# Side-chain substitutions in a minibinder against a DNA-binding protein

The target is a DNA-binding protein, or possibly one domain of it.

Target sequence: MERSRDWFDQAQGDLDHAKSDAERGFHEWSCFSSQQAAEKAVKAVFQRMGGEAWGHSVADLLAELSRHRPVPKDLHDAALELDKAYIPTRNPNAHPSGSPRTRYTQEEASRLINHADKTVRFCADLLA

Starting minibinder: SSSSSSSSEDESPAARALRESILRQLRAPGPTEEAYADMLRGLIELRELRHRERRAAGLEDDDSLDQELTRQIKRSYAEAKERKRREQ

Here is the predicted structure of the unmutated complex.
């Protein structure tokens, strides 16, 4: 019980950070915080249920959760988007200097905040 | 030797190297935007590495150290952006 609340409080904090980071132009960090918020919210539900939740893939966590509770398809789809932003391919020779990354990252940050918000609200309803 | 309760939770050499690299960049004077992006990529790699190592060791998932490092980097980046805004 105590650990479940701790996970969820951290999820709320990460969602707040994602919004603040996006407002400040820290789009890559906003995407990271969005994924963390969703990850921790689902882990809070698992802690409440007395189950185990491993890893950082929101899609994997929601797939496991769906074995116990109905999970809407749009949350599964949102989780795939969140995971793509979280686990970037570390390319040792890739260096997008001069790329228009800030514009694409801004649109990505806004979309992922919405995905994270929906996931956190879903988990809050399950924890209520 | 003197006993330490933290020695059983020591990081692997790979994880320590990543964390120290991030901290080195964070402590440098005036980190660039590229440095902050590199710190984030390193942080993600560190979290993935620690997750794999902890799972292999049968330990609970724990990201408290990663969260503190994340908080430090975010604070530094926010201060840098605020300083740049004030100079306009």
């Amino acid at each position: 019980m105590e650990r479940s609340r701790d996970w969820f409080d951290q999820a709320q904090g990460d969602l707040d950070h994602a919004k603040s980071d996006a407002e400040r132009g820290f789009h890559e960090w906003s995407c990271f915080s969005s994924q963390q918020a969703a990850e921790k919210a689902v882990k809070a539900v698992f802690q409440r249920m007395g189950g185990e939740a491993w890893g950082h893939s929101v899609a994997d966590l929601l797939a496991e959760l769906s074995r116990h509770r109905p999970v809407p398809k749009d949350l599964h789809d949102a989780a795939l988007e969140l995971d793509k932003a979280y686990i970037p391919t570390r390319n040792p020779n890739a260096h997008p200097s001069g790329s228009p990354r800030t514009r694409y990252t801004q649109e990505e940050a806004s979309r992922l905040i919405n995905h994270a918000d929906k996931t956190v609200r879903f988990c809050a309803d399950l924890l209520a | 030797s003197s006993s330490s309760s933290s020695s059983s939770e020591d990081e692997s050499p790979a994880a320590r190297a990543l964390r120290e690299s991030i901290l080195r960049q964070l402590r440098a004077p005036g980190p660039t935007e590229e440095a902050y992006a590199d710190m984030l990529r390193g942080l993600i790699e560190l979290r993935e590495l620690r997750h794999r190592e902890r799972r292999a060791a049968g330990l609970e998932d724990d990201d408290s150290l990663d969260q503190e490092l994340t908080r430090q980097i975010k604070r530094s980046y926010a201060e840098a952006k605020e300083r740049k805004r004030r100079e306009q």

All structures and binding outcomes described here are computed predictions rather than experimental measurements.

## 1. L40F + D63N

L40F + D63N is predicted to destabilize the complex relative to the starting design. Leu40, in the binder's second helix, originally rests against target Glu28, Trp29 and Phe32, while Asp63, in the third, lies near the like-charged target Glu39. The variant cannot be placed reliably. Removing a repulsion should help, so crowding by phenylalanine is the likelier cause, although neither substitution is tested alone.

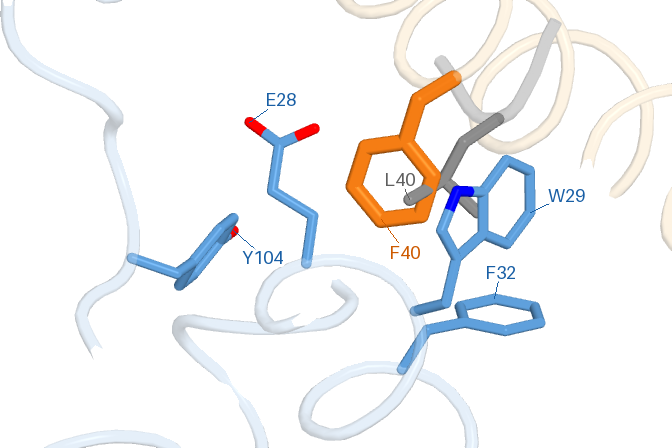
L40F beside target Glu28, Trp29, Phe32 and Tyr104, with the old side chain gray, the new one orange and target residues blue. Only one of the repeated predictions is pictured each time, with dashes for its possible hydrogen bonds; the text follows the consensus of the predictions, so the two can differ.

## 2. L40V + I44H

L40V + I44H is computed to be strongly unfavorable. The binder's Leu40 and Ile44 both touch target Phe32, and Ile44 extends this nonpolar patch to Tyr86 and Pro88. Shortening one side chain and making the other polar probably disrupts the patch, and no dependable binding geometry emerges.

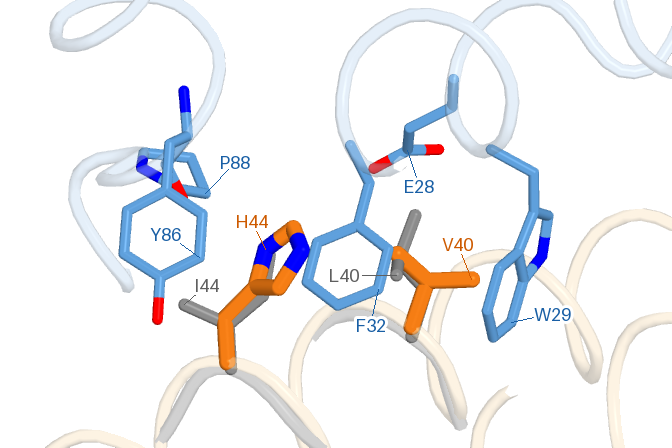
L40V + I44H, laid onto the earlier pose, with target Glu28, Trp29, Phe32, Tyr86 and Pro88.

## 3. R47K + K74R

R47K + K74R is predicted to stabilize the complex and becomes the current lead. In the second helix, Lys47 keeps target Phe32 and hydrogen-bonds to Gln36, giving up arginine's links to Glu39, His56 and Tyr86. In the third, Arg74 loses contact with target Trp29 but retains the Asp21 salt bridge and Ser33 hydrogen bond, and its broad guanidinium group also bonds to His17. Binder Asp63 gains a salt bridge to target Lys40, and Asp61 meets target Trp7. Either substitution could be responsible.

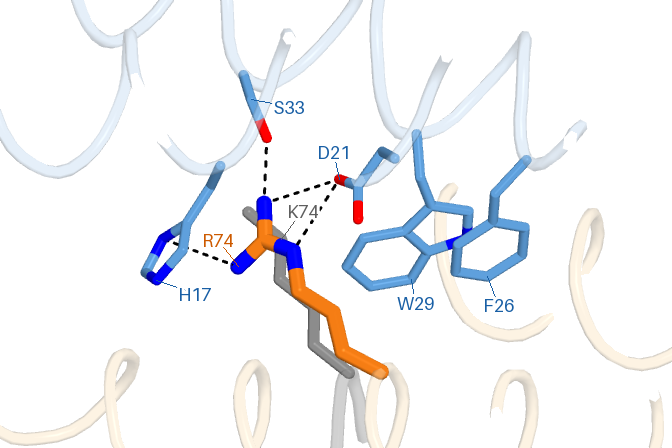
K74R with target His17, Asp21, Phe26, Trp29 and Ser33.

## 4. Y36K + Y77F

The pair Y36K + Y77F is computed to be unfavorable. Lys36 preserves the backbone hydrogen bond to target Trp29 but loses the contact that tyrosine makes with target Phe26. Phe77 still touches Phe26 and adds Trp29, while binder Thr70 loses its Trp29 contact. The missing ring at position 36 is a plausible cause.

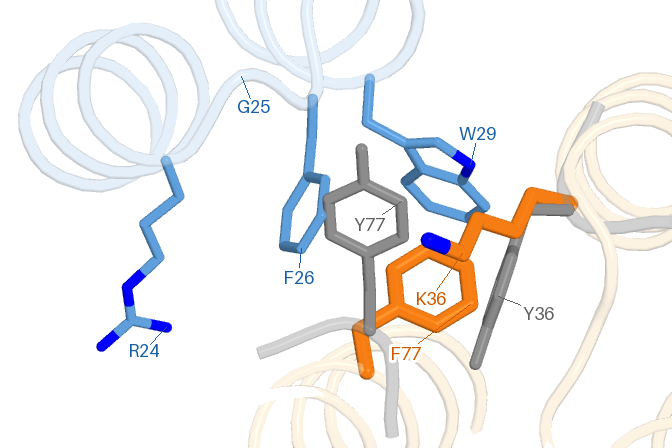
Y36K + Y77F with target Arg24, Gly25, Phe26 and Trp29.

## 5. D61F + R74A

A large destabilization is predicted for D61F + R74A, whose position on the target becomes uncertain. In the current lead, the loop residue Asp61 pairs with target Lys43 beside Trp7 and Trp54, and Arg74 engages target His17, Asp21 and Ser33. Neither new side chain can form salt bridges or hydrogen bonds, so two separate polar anchors are probably lost together.

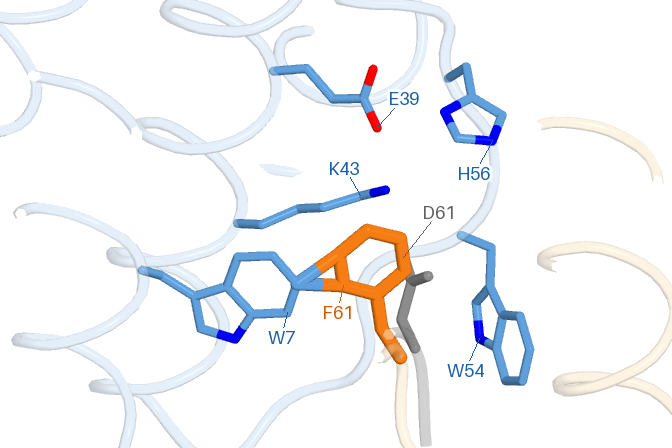
D61F with target Trp7, Glu39, Lys43, Trp54 and His56.

## 6. G42D + I44A

G42D + I44A is predicted to destabilize the complex severely. Binder position 42 makes no persistent target contact as either residue. Ala44 reaches target Tyr86 but no longer Phe32 or Pro88, and binder Leu43 and Lys47 lose Trp29 and Phe32, respectively. Truncating the isoleucine appears to loosen the whole patch, though Asp42 could also disturb the binder's helix.

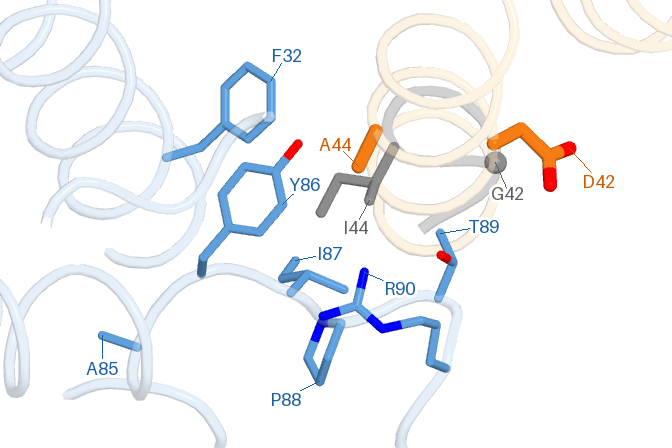
G42D + I44A with target Phe32, Ala85, Tyr86, Ile87, Pro88, Thr89 and Arg90.

## 7. H51Y + E60D

H51Y + E60D is computed to be neutral and is not retained. Tyr51, in the second helix, extends histidine's contact with target Trp54 to Gly55 and His56. In the following loop, the shorter Asp60 loses the salt bridge to target Arg3. These effects may cancel, or both may be minor.

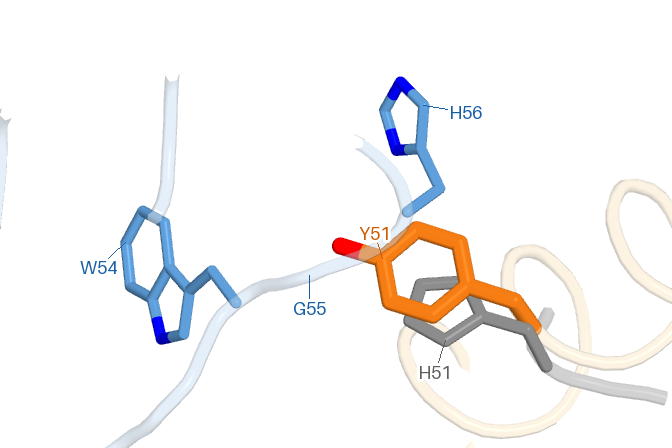
H51Y with target Trp54, Gly55 and His56.

## 8. L43F + I73F

The calculation finds L43F + I73F highly unfavorable. The binder's Leu43 and Ile73 meet target Trp29 from different helices, and Leu43 also touches Phe32. The variant has no trustworthy docked arrangement, suggesting that this space cannot accept both larger rings.

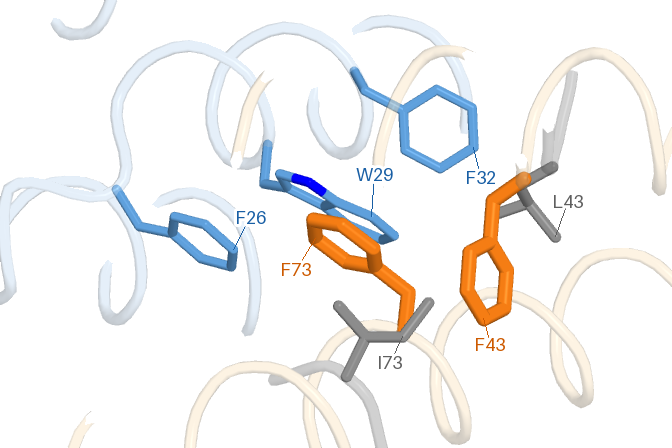
L43F + I73F, laid onto the earlier pose, with target Phe26, Trp29 and Phe32.

## 9. R41K + Q67L

Predicted stability is essentially unchanged by R41K + Q67L, and the current lead stands. Binder Arg41 touches target Pro88 and Gln67 hydrogen-bonds to target Gln10, whereas neither replacement holds a lasting contact. Both interactions therefore seem dispensable.

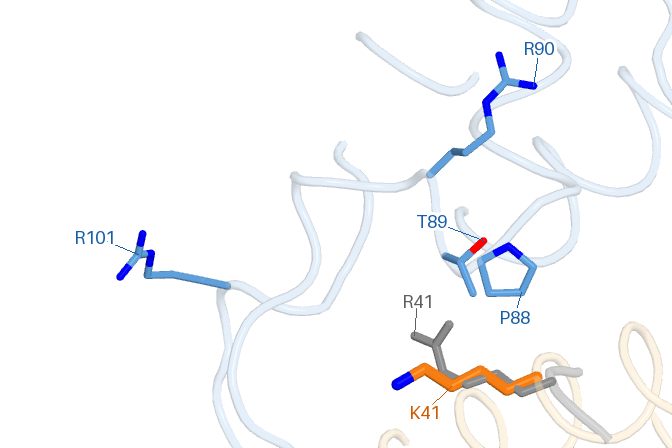
R41K with target Pro88, Thr89, Arg90 and Arg101.

## 10. H51L + Y77M

H51L + Y77M is computed to be favorable, and both substitutions are carried forward. Leu51 lies against target Gly55 instead of Trp54. Met77, in the third helix, keeps target Phe26 and adds Trp29, perhaps because a flexible thioether fits well between aromatic rings. Binder Lys81 also reaches target Arg24, while Thr70 leaves Trp29. The gain cannot be assigned to one position.

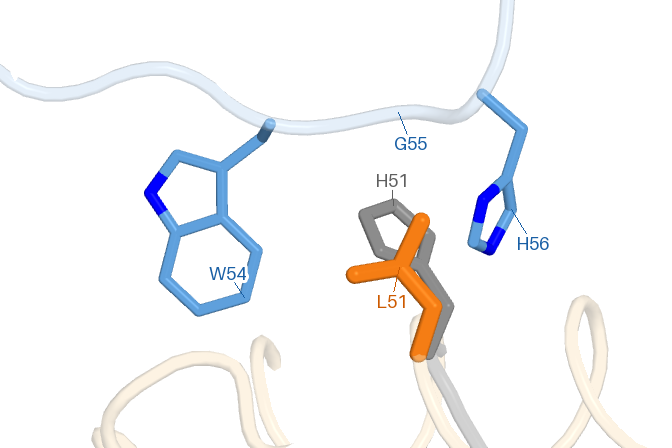
H51L with target Trp54, Gly55 and His56.

## 11. K47F + R74E

K47F + R74E has little net effect on predicted stability and is not adopted. Phe47 keeps target Phe32 and adds His56 and Tyr86. Glu74 loses target Trp29 and trades the Asp21 salt bridge for a like-charge approach, yet still touches His17 and hydrogen-bonds to Ser33. Better aromatic packing may offset the charge reversal. In this pairing, at least, the salt bridge is not essential.

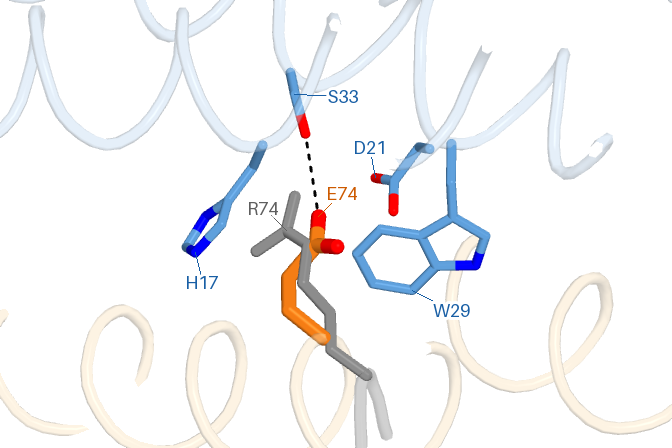
R74E with target His17, Asp21, Trp29 and Ser33.

## 12. L51Q + M77Y

L51Q + M77Y is computed to be neither favorable nor unfavorable, so Leu51 and Met77 remain. Gln51 spans target Trp54, Gly55 and His56 and hydrogen-bonds to the Gly55 backbone, while binder Asp61 and Asp63 settle against target Trp54 and Lys40. Restoring Tyr77 forfeits target Trp29, and binder Lys81 loses target Arg24. Gains around position 51 may balance these losses.

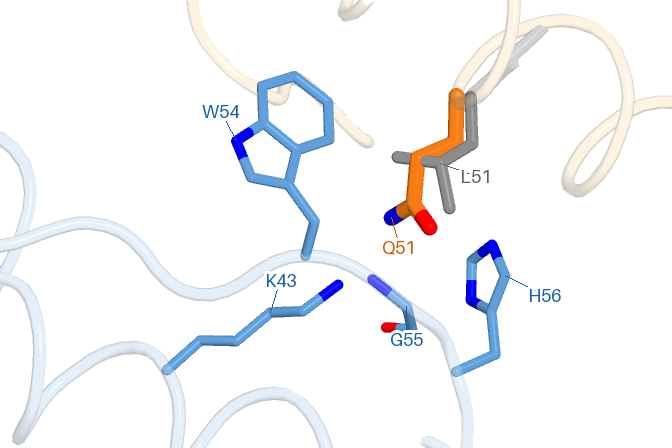
L51Q with target Lys43, Trp54, Gly55 and His56.

## 13. I73L + R74V

I73L + R74V is predicted to be strongly destabilizing. Leu73 maintains the contact with target Trp29, but Val74 merely touches His17, without arginine's hydrogen bonds, salt bridge or Trp29 contact. Binder Lys47 also approaches the like-charged target Lys40, and Glu48 loses its packing against target Tyr86. Since glutamate is tolerated at position 74 in variant 11, the loss of hydrogen bonding, notably to Ser33, may matter more than the loss of charge.

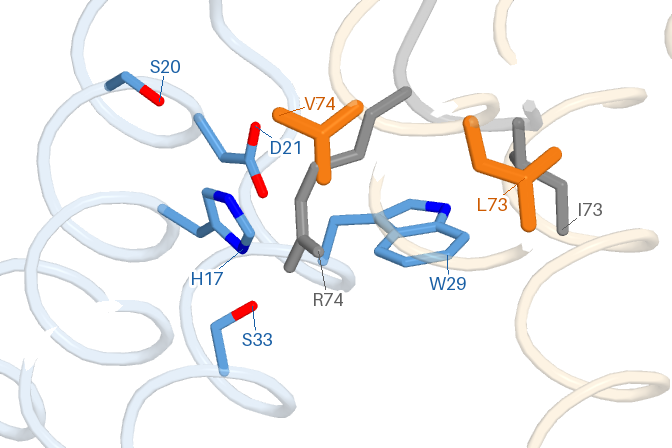
I73L + R74V with target His17, Ser20, Asp21, Trp29 and Ser33.

## 14. E60I + I73V

No appreciable change in stability is computed for E60I + I73V, which is set aside. Ile60 touches target Arg3, where the current lead's glutamate has no stable contact, and Val73 still reaches target Trp29. A smaller branched side chain appears sufficient at position 73.

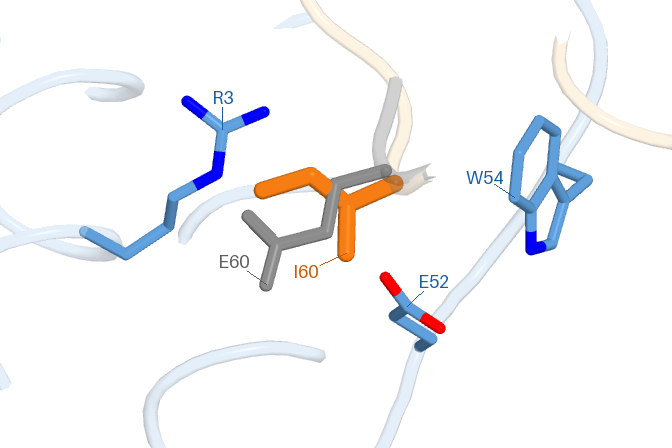
E60I with target Arg3, Glu52 and Trp54.

## 15. S3P + D61Q

S3P + D61Q is predicted to stabilize the complex and becomes the current lead. Position 3, near the binder's N-terminus, has no consistent target contact before or after. Gln61 replaces the salt bridge to target Lys43 with a hydrogen bond, lies against Trp7 and Trp54, and bonds to the Ala53 backbone, while its own backbone bonds to target Arg3 and Glu52. A longer, neutral amide that both donates and accepts hydrogen bonds probably explains the gain, although the proline's contribution is not separated.

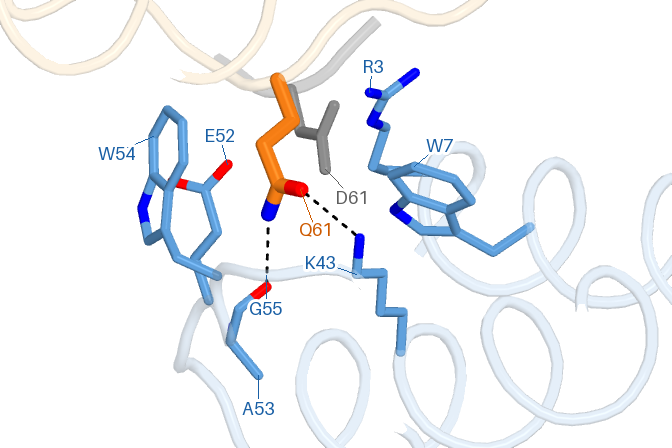
D61Q with target Arg3, Trp7, Lys43, Glu52, Ala53, Trp54 and Gly55.

## 16. R41Q + D63E

R41Q + D63E is computed to be roughly neutral and is not kept. Gln41 touches target Thr89, whereas arginine only grazes Glu28 and Pro100. Glu63 reaches target Trp7 but loses the Lys40 salt bridge and nears the like-charged Glu39, and binder Glu48 loses its hydrogen bond to target Tyr86. The added packing may compensate for the poorer polar contacts.

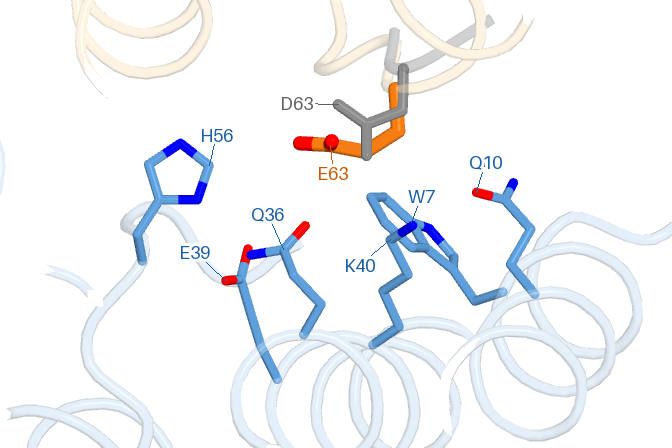
D63E with target Trp7, Gln10, Gln36, Glu39, Lys40 and His56.

## 17. A37K + E48R

With A37K + E48R, predicted stability holds steady and the current lead is retained. Both positions lie in the second helix. Lys37 forms a salt bridge with target Glu28, which alanine scarcely reaches. Arg48 stays against target Tyr86 without glutamate's hydrogen bond, and binder Arg74 loses target Trp29. One polar interaction seems to be exchanged for another.

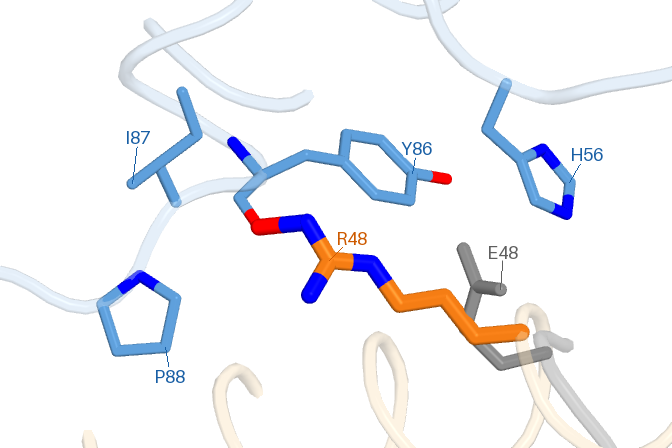
E48R with target His56, Tyr86, Ile87 and Pro88.

## 18. L40H + E48W

L40H + E48W is computed to be very unfavorable, and the binder's placement becomes unreliable. Histidine puts a polar ring where Leu40 meets target Glu28, Trp29 and Phe32, while tryptophan replaces the glutamate that bonds to target Tyr86. Variant 17 suggests that this bond is expendable, which points to the loss of Leu40 or the bulk of Trp48.

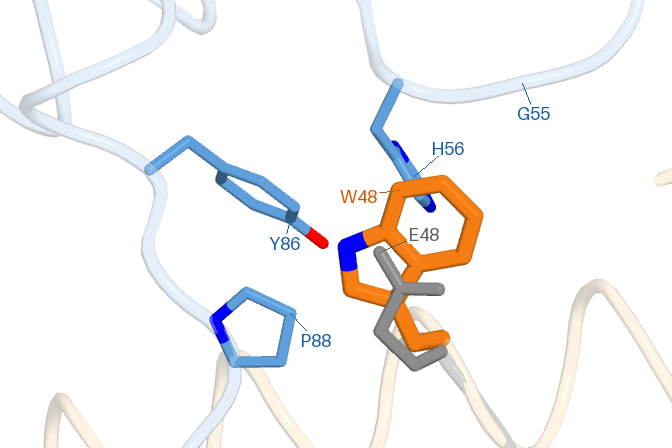
E48W, laid onto the earlier pose, with target Gly55, His56, Tyr86 and Pro88.

## What the predictions favor

The best design is variant 15, which carries S3P + R47K + H51L + D61Q + K74R + Y77M. It has a confidently modelled interface and is predicted to form a far more stable complex than the starting design.

Final sequence: SSPSSSSSEDESPAARALRESILRQLRAPGPTEEAYADMLRGLIELKELRLRERRAAGLEQDDSLDQELTRQIRRSMAEAKERKRREQ

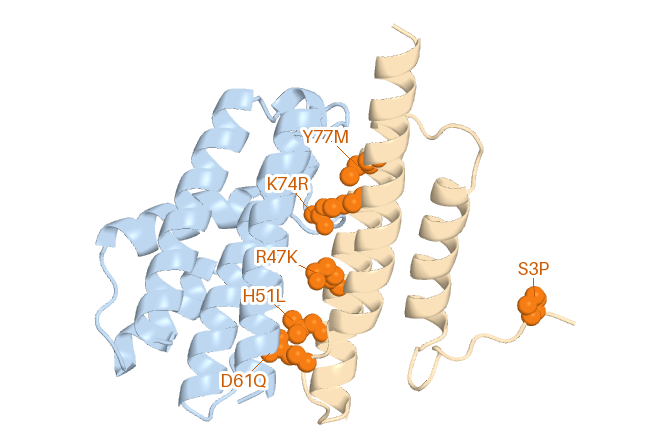
The final complex, with the target pale blue, the binder pale orange and side chains that differ from the start shown as orange spheres.

The predictions favor medium-sized aliphatic side chains against the target's Trp29, Phe32, Tyr86 and Pro88, supplied by binder Leu40, Leu43, Ile44 and Ile73, with valine tolerated at 73. Binder Tyr36 and either methionine or tyrosine at 77 cover target Phe26. Because substitutions are always paired, these preferences are inferences.

Two polar sites flank this core. Binder position 74 favors a side chain able to hydrogen-bond to target Ser33, with arginine also engaging His17 and Asp21. Position 61 favors glutamine, which fits beside target Trp7 and Trp54 and bonds to Lys43 and the nearby backbone. Positions 41, 47, 48, 51, 60 and 67 appear more permissive, and extra contacts there do not guarantee a predicted gain.

The predictions argue against replacing Leu40, shortening Ile44 or making it polar, crowding target Trp29 with phenylalanines at 43 and 73, and placing small nonpolar residues at 74.